Q: How does a binder grip a site made of loops crowded with aspartate and glutamate, with hydrophobic side chains scattered among them? The target is a bacterial plasmid pRiA4b Orf3-like domain-containing protein.

Target sequence: MKVYQLRVSIIGLARVYRIIEASEDCTLDDLHDEIFDAFDRFDPHLYSFFITRKDTDSFRAIYDAPEFTHPDNTEPFMGEAAKDSAAETRIGDIGLKEKEVFHYLFDFGDDWWHRIRVQSVKEVKAPKEVIRITKSVGNSPPQYPDYEDEEFDEEDE

Starting 72-residue minibinder: QIFARYGGLKLVAAVPLDPSLSKKQRKRKEREIREEIRAEFPQYLSVQVMRKGGFSNFFLNGPLTEEEARAR

In silico complex, binder last:
Amino acid sequence: MKVYQLRVSIIGLARVYRIIEASEDCTLDDLHDEIFDAFDRFDPHLYSFFITRKDTDSFRAIYDAPEFTHPDNTEPFMGEAAKDSAAETRIGDIGLKEKEVFHYLFDFGDDWWHRIRVQSVKEVKAPKEVIRITKSVGNSPPQYPDYEDEEFDEEDE
Amino acid sequence: QIFARYGGLKLVAAVPLDPSLSKKQRKRKEREIREEIRAEFPQYLSVQVMRKGGFSNFFLNGPLTEEEARAR
């Protein structure tokens, strides 16, 4: 069974990051739940994963990548195409490799962007199916900062 | 009032985007509107925003389960 070591950082706050260990049987929705907890969020929002497979600052390139979204957000709004559900997508089925980067957007209003780097992919003999936070560096910003006082929240969009 | 449903999302407001607002001002306004909607619909899990078609579109997600309601 493959186990992934994922470094998740907030774009624009690179010193704030978490290492999440996730087995291949976990869904992207399971990964969302762990990231949500890892950054001390409390209020649920829609989210998407974008499987970019490269570290890029181009939001055009990110939005063009394969998208897996919140299970309640898969149906068309304003004539858009249906989207794939993160809850029906296992991490192992994506085929992520070491050093690849993909992107995660939490909250389509406040646009909390994250960079996720695959630090390692390890084969384990005795399955220890888990998803867990193994390292926490830096204090998370509050989920709802005071925008007039938070200069580091002026990162792009 | 719920105006439309899109899967697990229920559209409850659409507010025209104001091009005179900065990104911070728009997010602050959206947060204020979200809190008003949350107060009107406390039985729902969350209020979501999507900007499309020249509007900030507000959706209810949920409703809350009984367990989630107790946790509040």

A: It has to compensate for the water those charges lose on burial. All structures and binding outcomes here are computed, not measured. Each round mutates the parent, meaning the best binder so far.

Q: Is S46R with V49M predicted to improve on the starting design?

A: No, a step backward. On binder strand 3, arginine rests against target P44, which serine only grazes, while methionine meets target G109 as valine does. Binder G7 loses its backbone hydrogen bond to target E75. Neither mutation can be blamed alone.

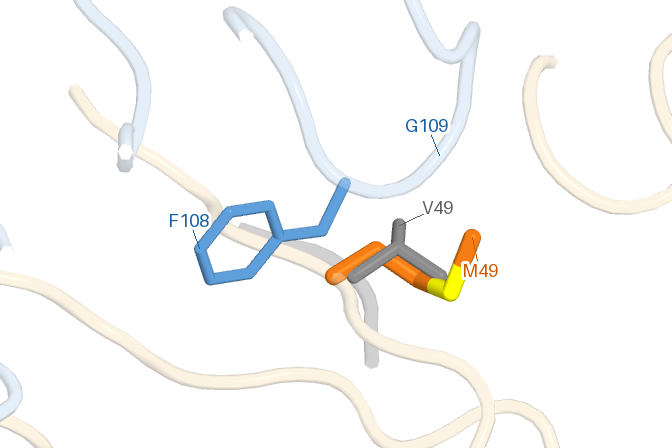
V49M near target F108 and G109, with the old side chain gray, the new one orange and target residues blue. Each close-up shows one of several predicted models, with close polar atoms joined by dashes; the description keeps to bonds found in a majority of the models.

Q: Give me a call on R31L: keep, cut, or indifferent?

A: Cut; predicted binding worsens. This helix 1 arginine lies against target Y144 and Y147 and hydrogen-bonds to the P145 backbone. Leucine, shorter and nonpolar, retains only Y144.

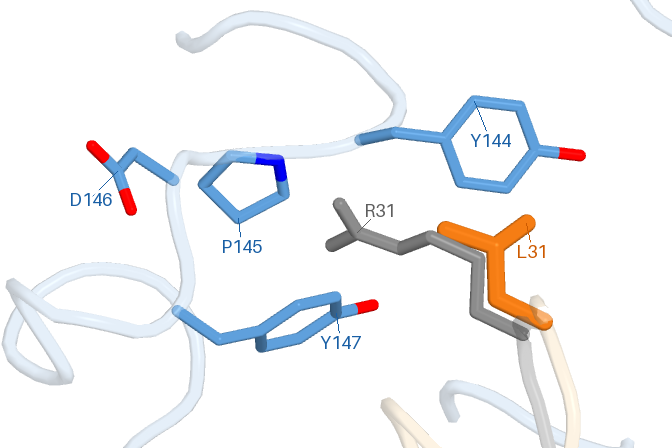
R31L beside target Y144, P145 and Y147.

Q: Does R28L show enhanced predicted affinity?

A: No, greatly diminished. The helix 1 arginine forms a salt bridge with target E148, which leucine cannot do. Lost attraction may contribute, but the variant has no reliable placement to inspect.

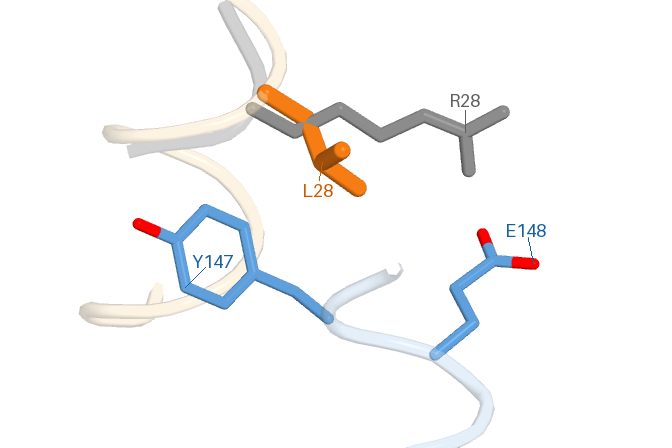
R28L overlaid on the parent's pose, near target Y147 and E148.

Q: Is S46F expected to be an improvement?

A: No, a setback. Phenylalanine makes fuller contact with target P44 than serine does, and binder G7 again loses its bond to target E75. Bulk may fit this strand position poorly.

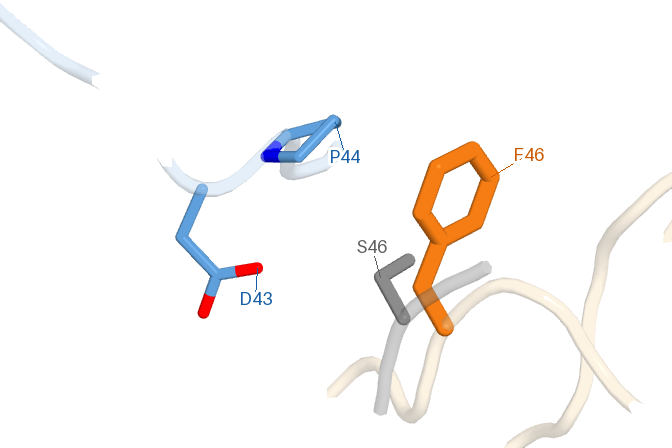
S46F beside target D43 and P44.

Q: Keep, cut, or indifferent on G8A?

A: Keep; modelled binding improves, making this the parent. The loop glycine scarcely reaches target D72, whereas alanine sits against it and may also stiffen the loop. Binder L9 loses its D72 contact. Binder G7's bond goes here too, so its loss alone hardly explains the earlier setbacks.

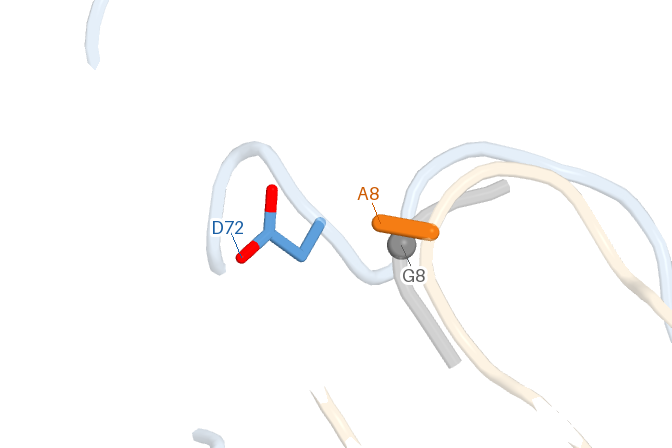
G8A beside target D72.

Q: Does K23H with K27F enhance computed affinity?

A: No, it falls sharply, and no dependable complex emerges. On helix 1, K23 merely brushes target D156 and E157, while K27 touches target D110 and Y147 and hydrogen-bonds to the D110 backbone. Removing both positive charges probably suits this acidic stretch badly.

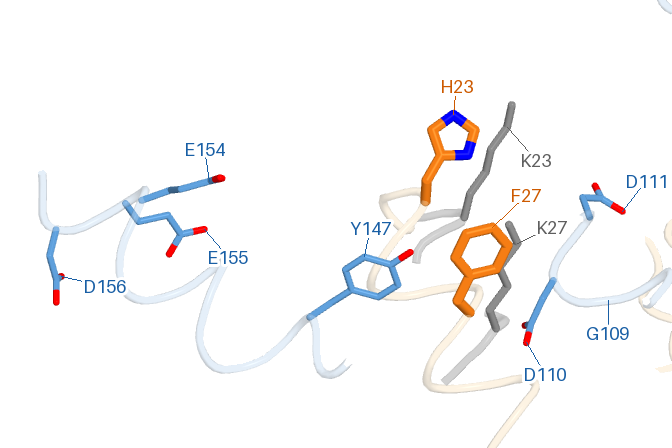
K23H and K27F near target D110, Y147 and D156.

Q: Is K10P predicted to improve on the parent?

A: No, a large step backward. Neither residue at this strand 2 position steadily touches the target. Binder A8 and N61 lose interactions with target D72, and binder R34 its bridge to target D43, though other contacts form. Proline's constrained backbone may act indirectly.

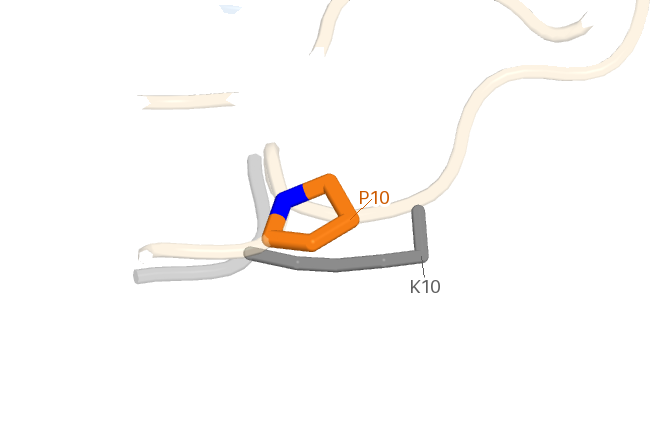
K10P, with no target residue close enough to draw.

Q: What is the call on G53D?

A: Cut; predicted binding worsens. The loop aspartate leans on target M78, which glycine only skims. Binder R26 gains a hydrogen bond to target G109's backbone, but binder K27 leaves target Y147. These contacts give no clear cause.

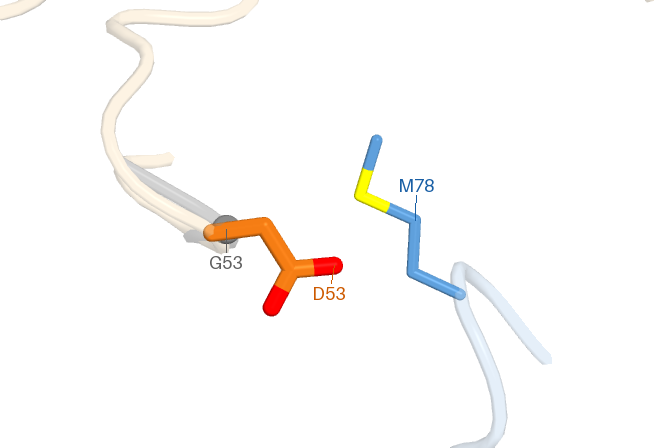
G53D beside target M78.

Q: Does Y6M with S46Y show enhanced modelled affinity?

A: No, much diminished, with the binding arrangement uncertain. Strand 1 gives up the aromatic ring that meets target F77, and position 46 again becomes bulky beside target P44. Either could contribute.

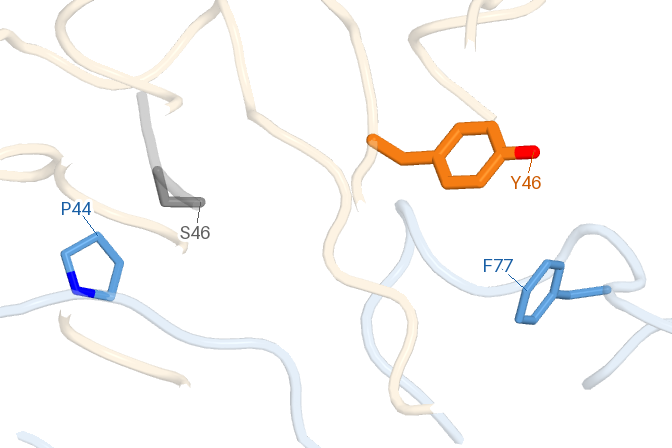
S46Y overlaid on the parent's pose, with target P44 and F77.

Q: Is K27R a predicted improvement?

A: No, roughly equal, so lysine stays. Arginine preserves the charge and the bond to target D110's backbone, but leaves target Y147. Binder R28's bridge to target E148 and binder R31's bond to target P145 also go, suggesting neither is indispensable.

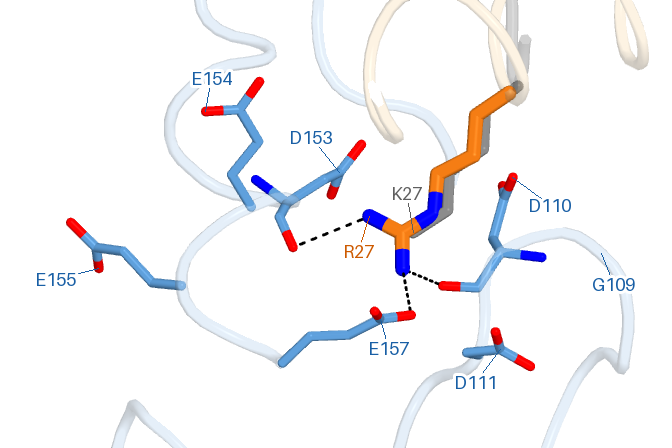
K27R near target D110, D111 and E154.

Q: Keep, cut, or indifferent on Q48D with G53D?

A: Keep; computed binding improves, and both enter the parent. On strand 3, D48 retains glutamine's hydrogen bonds to target H45 and the L46 backbone, loses the one to P44, and sits near the like-charged target D107. Binder D53 touches target M78. Binder R34 trades its bridge to target D43 for D107, and binder K27 gains one to target D111.

Since G53D alone hurts this same parent, Q48D appears responsible, at least in this pairing. The rearranged salt bridges may outweigh the repulsion.

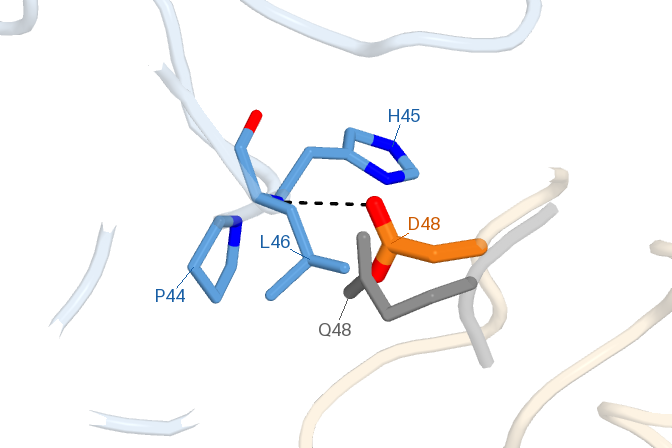
Q48D beside target P44, H45 and L46.

Q: Does G7K with D53N enhance predicted affinity?

A: No, it drops steeply, leaving no trustworthy pose. In the parent's loops, G7 grazes target E75 and D53 meets target M78. Losing glycine's flexibility might matter, but the mutations are not separated.

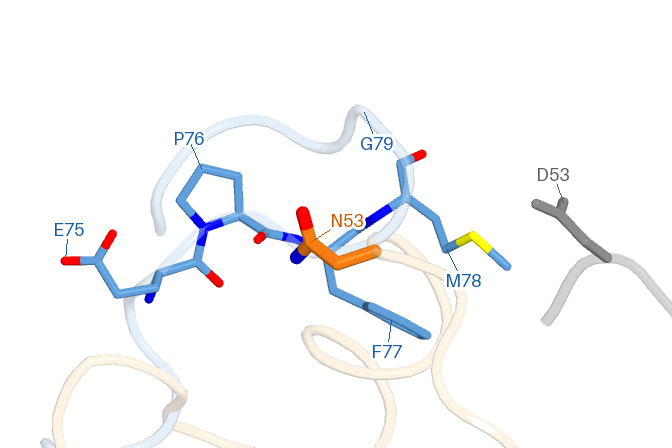
D53N overlaid on the parent's pose, with target E75, F77 and M78.

Q: Is G7R with D48H expected to beat the parent?

A: No, it is far worse and cannot be placed with confidence. Another long side chain replaces glycine near target E75, while histidine replaces the aspartate bonded to target H45 and L46. Either could be disruptive; adding positive charge is evidently not enough.

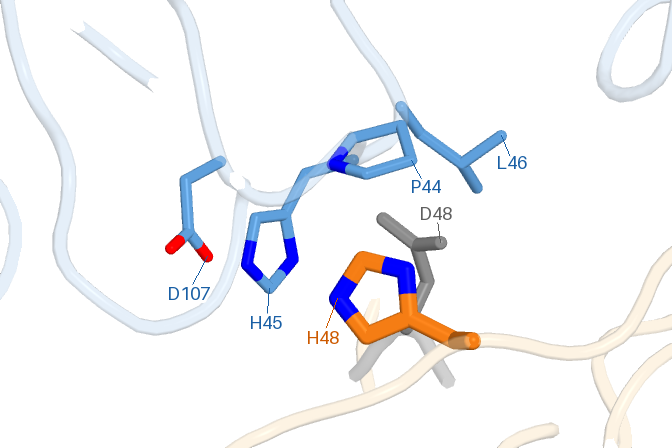
D48H near target H45, L46 and D107.

Q: Your call on R26Q?

A: Indifferent; modelled binding is flat, and the parent stands. Neither side chain at this helix 1 position holds a lasting target contact, so its charge seems dispensable.

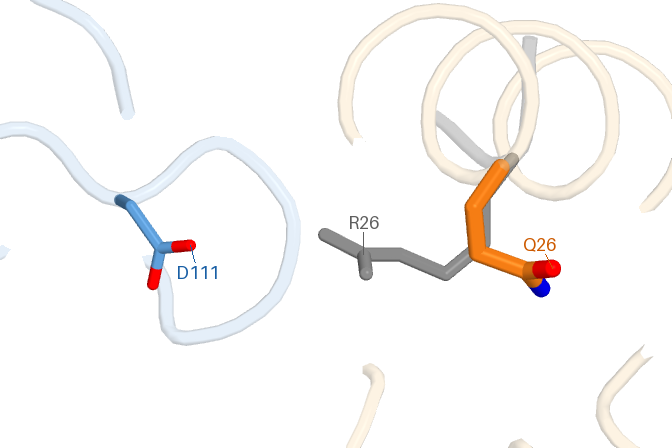
R26Q near target D111.

Q: Does R31G show enhanced computed affinity?

A: No, comparable, so arginine stays. Glycine abandons target Y144, P145 and Y147, while binder K24 picks up target D153. The contacts do not explain why this is tolerated when R31L is not, though the parents differ.

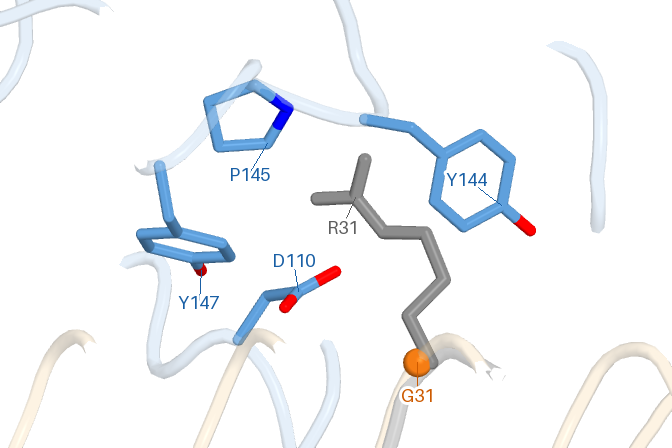
R31G near target D110, Y144, P145 and Y147.

Q: Is K52L predicted to be an improvement?

A: No, a major step backward, without a credible bound arrangement. The strand 3 lysine lies along target F77 and M78 and forms a salt bridge with E80. Leucine offers hydrocarbon alone, where the site probably wants a charged tip too.

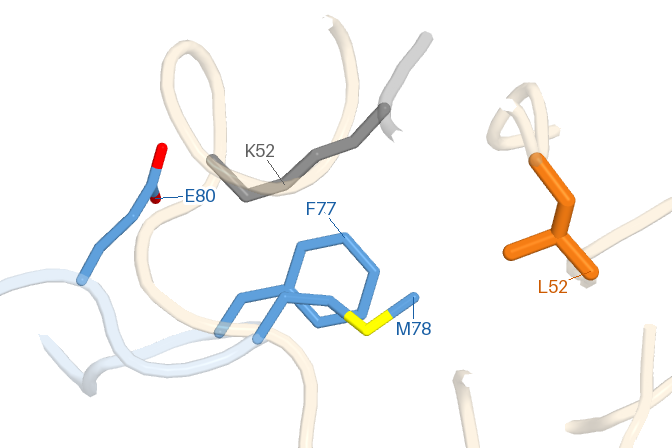
K52L overlaid on the parent's pose, near target F77, M78 and E80.

Q: Keep, cut, or indifferent on L9S?

A: Cut; predicted binding worsens greatly. The strand 2 leucine nestles against target L46 and N73, whereas serine holds no steady contact. Binder R34 also loses bridges to target D107 and D110. A small polar group probably leaves the hydrophobic patch uncovered.

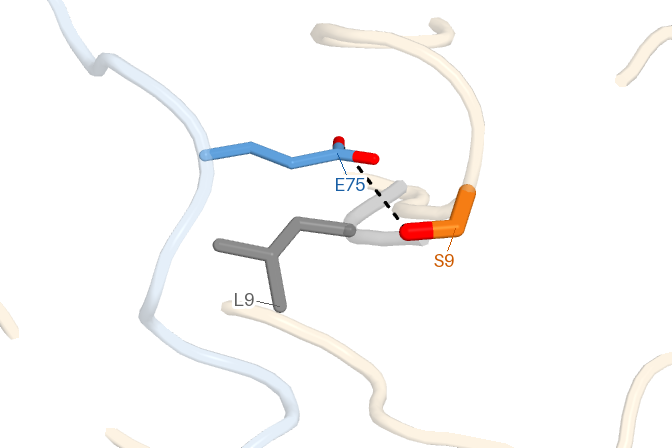
L9S with target E75, the parent overlaid on the variant's pose.

Q: Does K10P enhance modelled affinity over the present parent?

A: Yes, enhanced, and it is carried forward. Position 10 still has no steady target contact. Binder K27 gains a salt bridge to target E154 while losing its D110 hydrogen bond, binder R31 bridges to target D110, and binder L9 shifts from target N73 to D72. The same mutation fares far worse without Q48D and G53D, so its effect depends on that background.

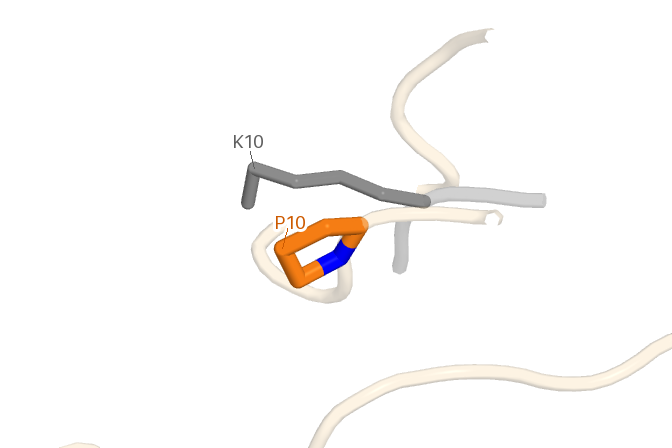
K10P, with no target residue within drawing range.

Q: Which design comes out best overall?

A: The one carrying G8A, K10P, Q48D and G53D. It is predicted to bind far better than the start, with a confidently modelled interface.

Final sequence: QIFARYGALPLVAAVPLDPSLSKKQRKRKEREIREEIRAEFPQYLSVDVMRKDGFSNFFLNGPLTEEEARAR

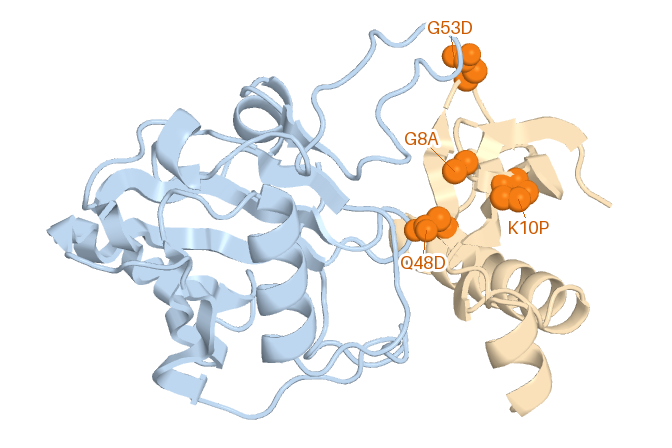
The whole final complex, with the target pale blue, the binder pale orange and side chains changed from the start as orange spheres.

Q: What does this target want from a binder?

A: The predictions favor hydrophobic contact bordered by well-placed positive charge. Binder L9 and M50 cover target L46, while binder Y6, M50 and F59 gather around target F77. Binder K52 supplies both a long hydrocarbon stem and a charge for target E80. Binder K27, R31, R34, R38 and R51 pair with target carboxylates, although 27 accepts arginine and 31 can tolerate glycine. Alanine is favored at 8, aspartate at 48 alongside D53, and proline at 10 only with those aspartates present.

They disfavor serine at 9, leucine at 28, 31 or 52, and bulk at 46. Long basic side chains at 7 and losing the charge at 27 also look risky, though that evidence comes only from paired mutations.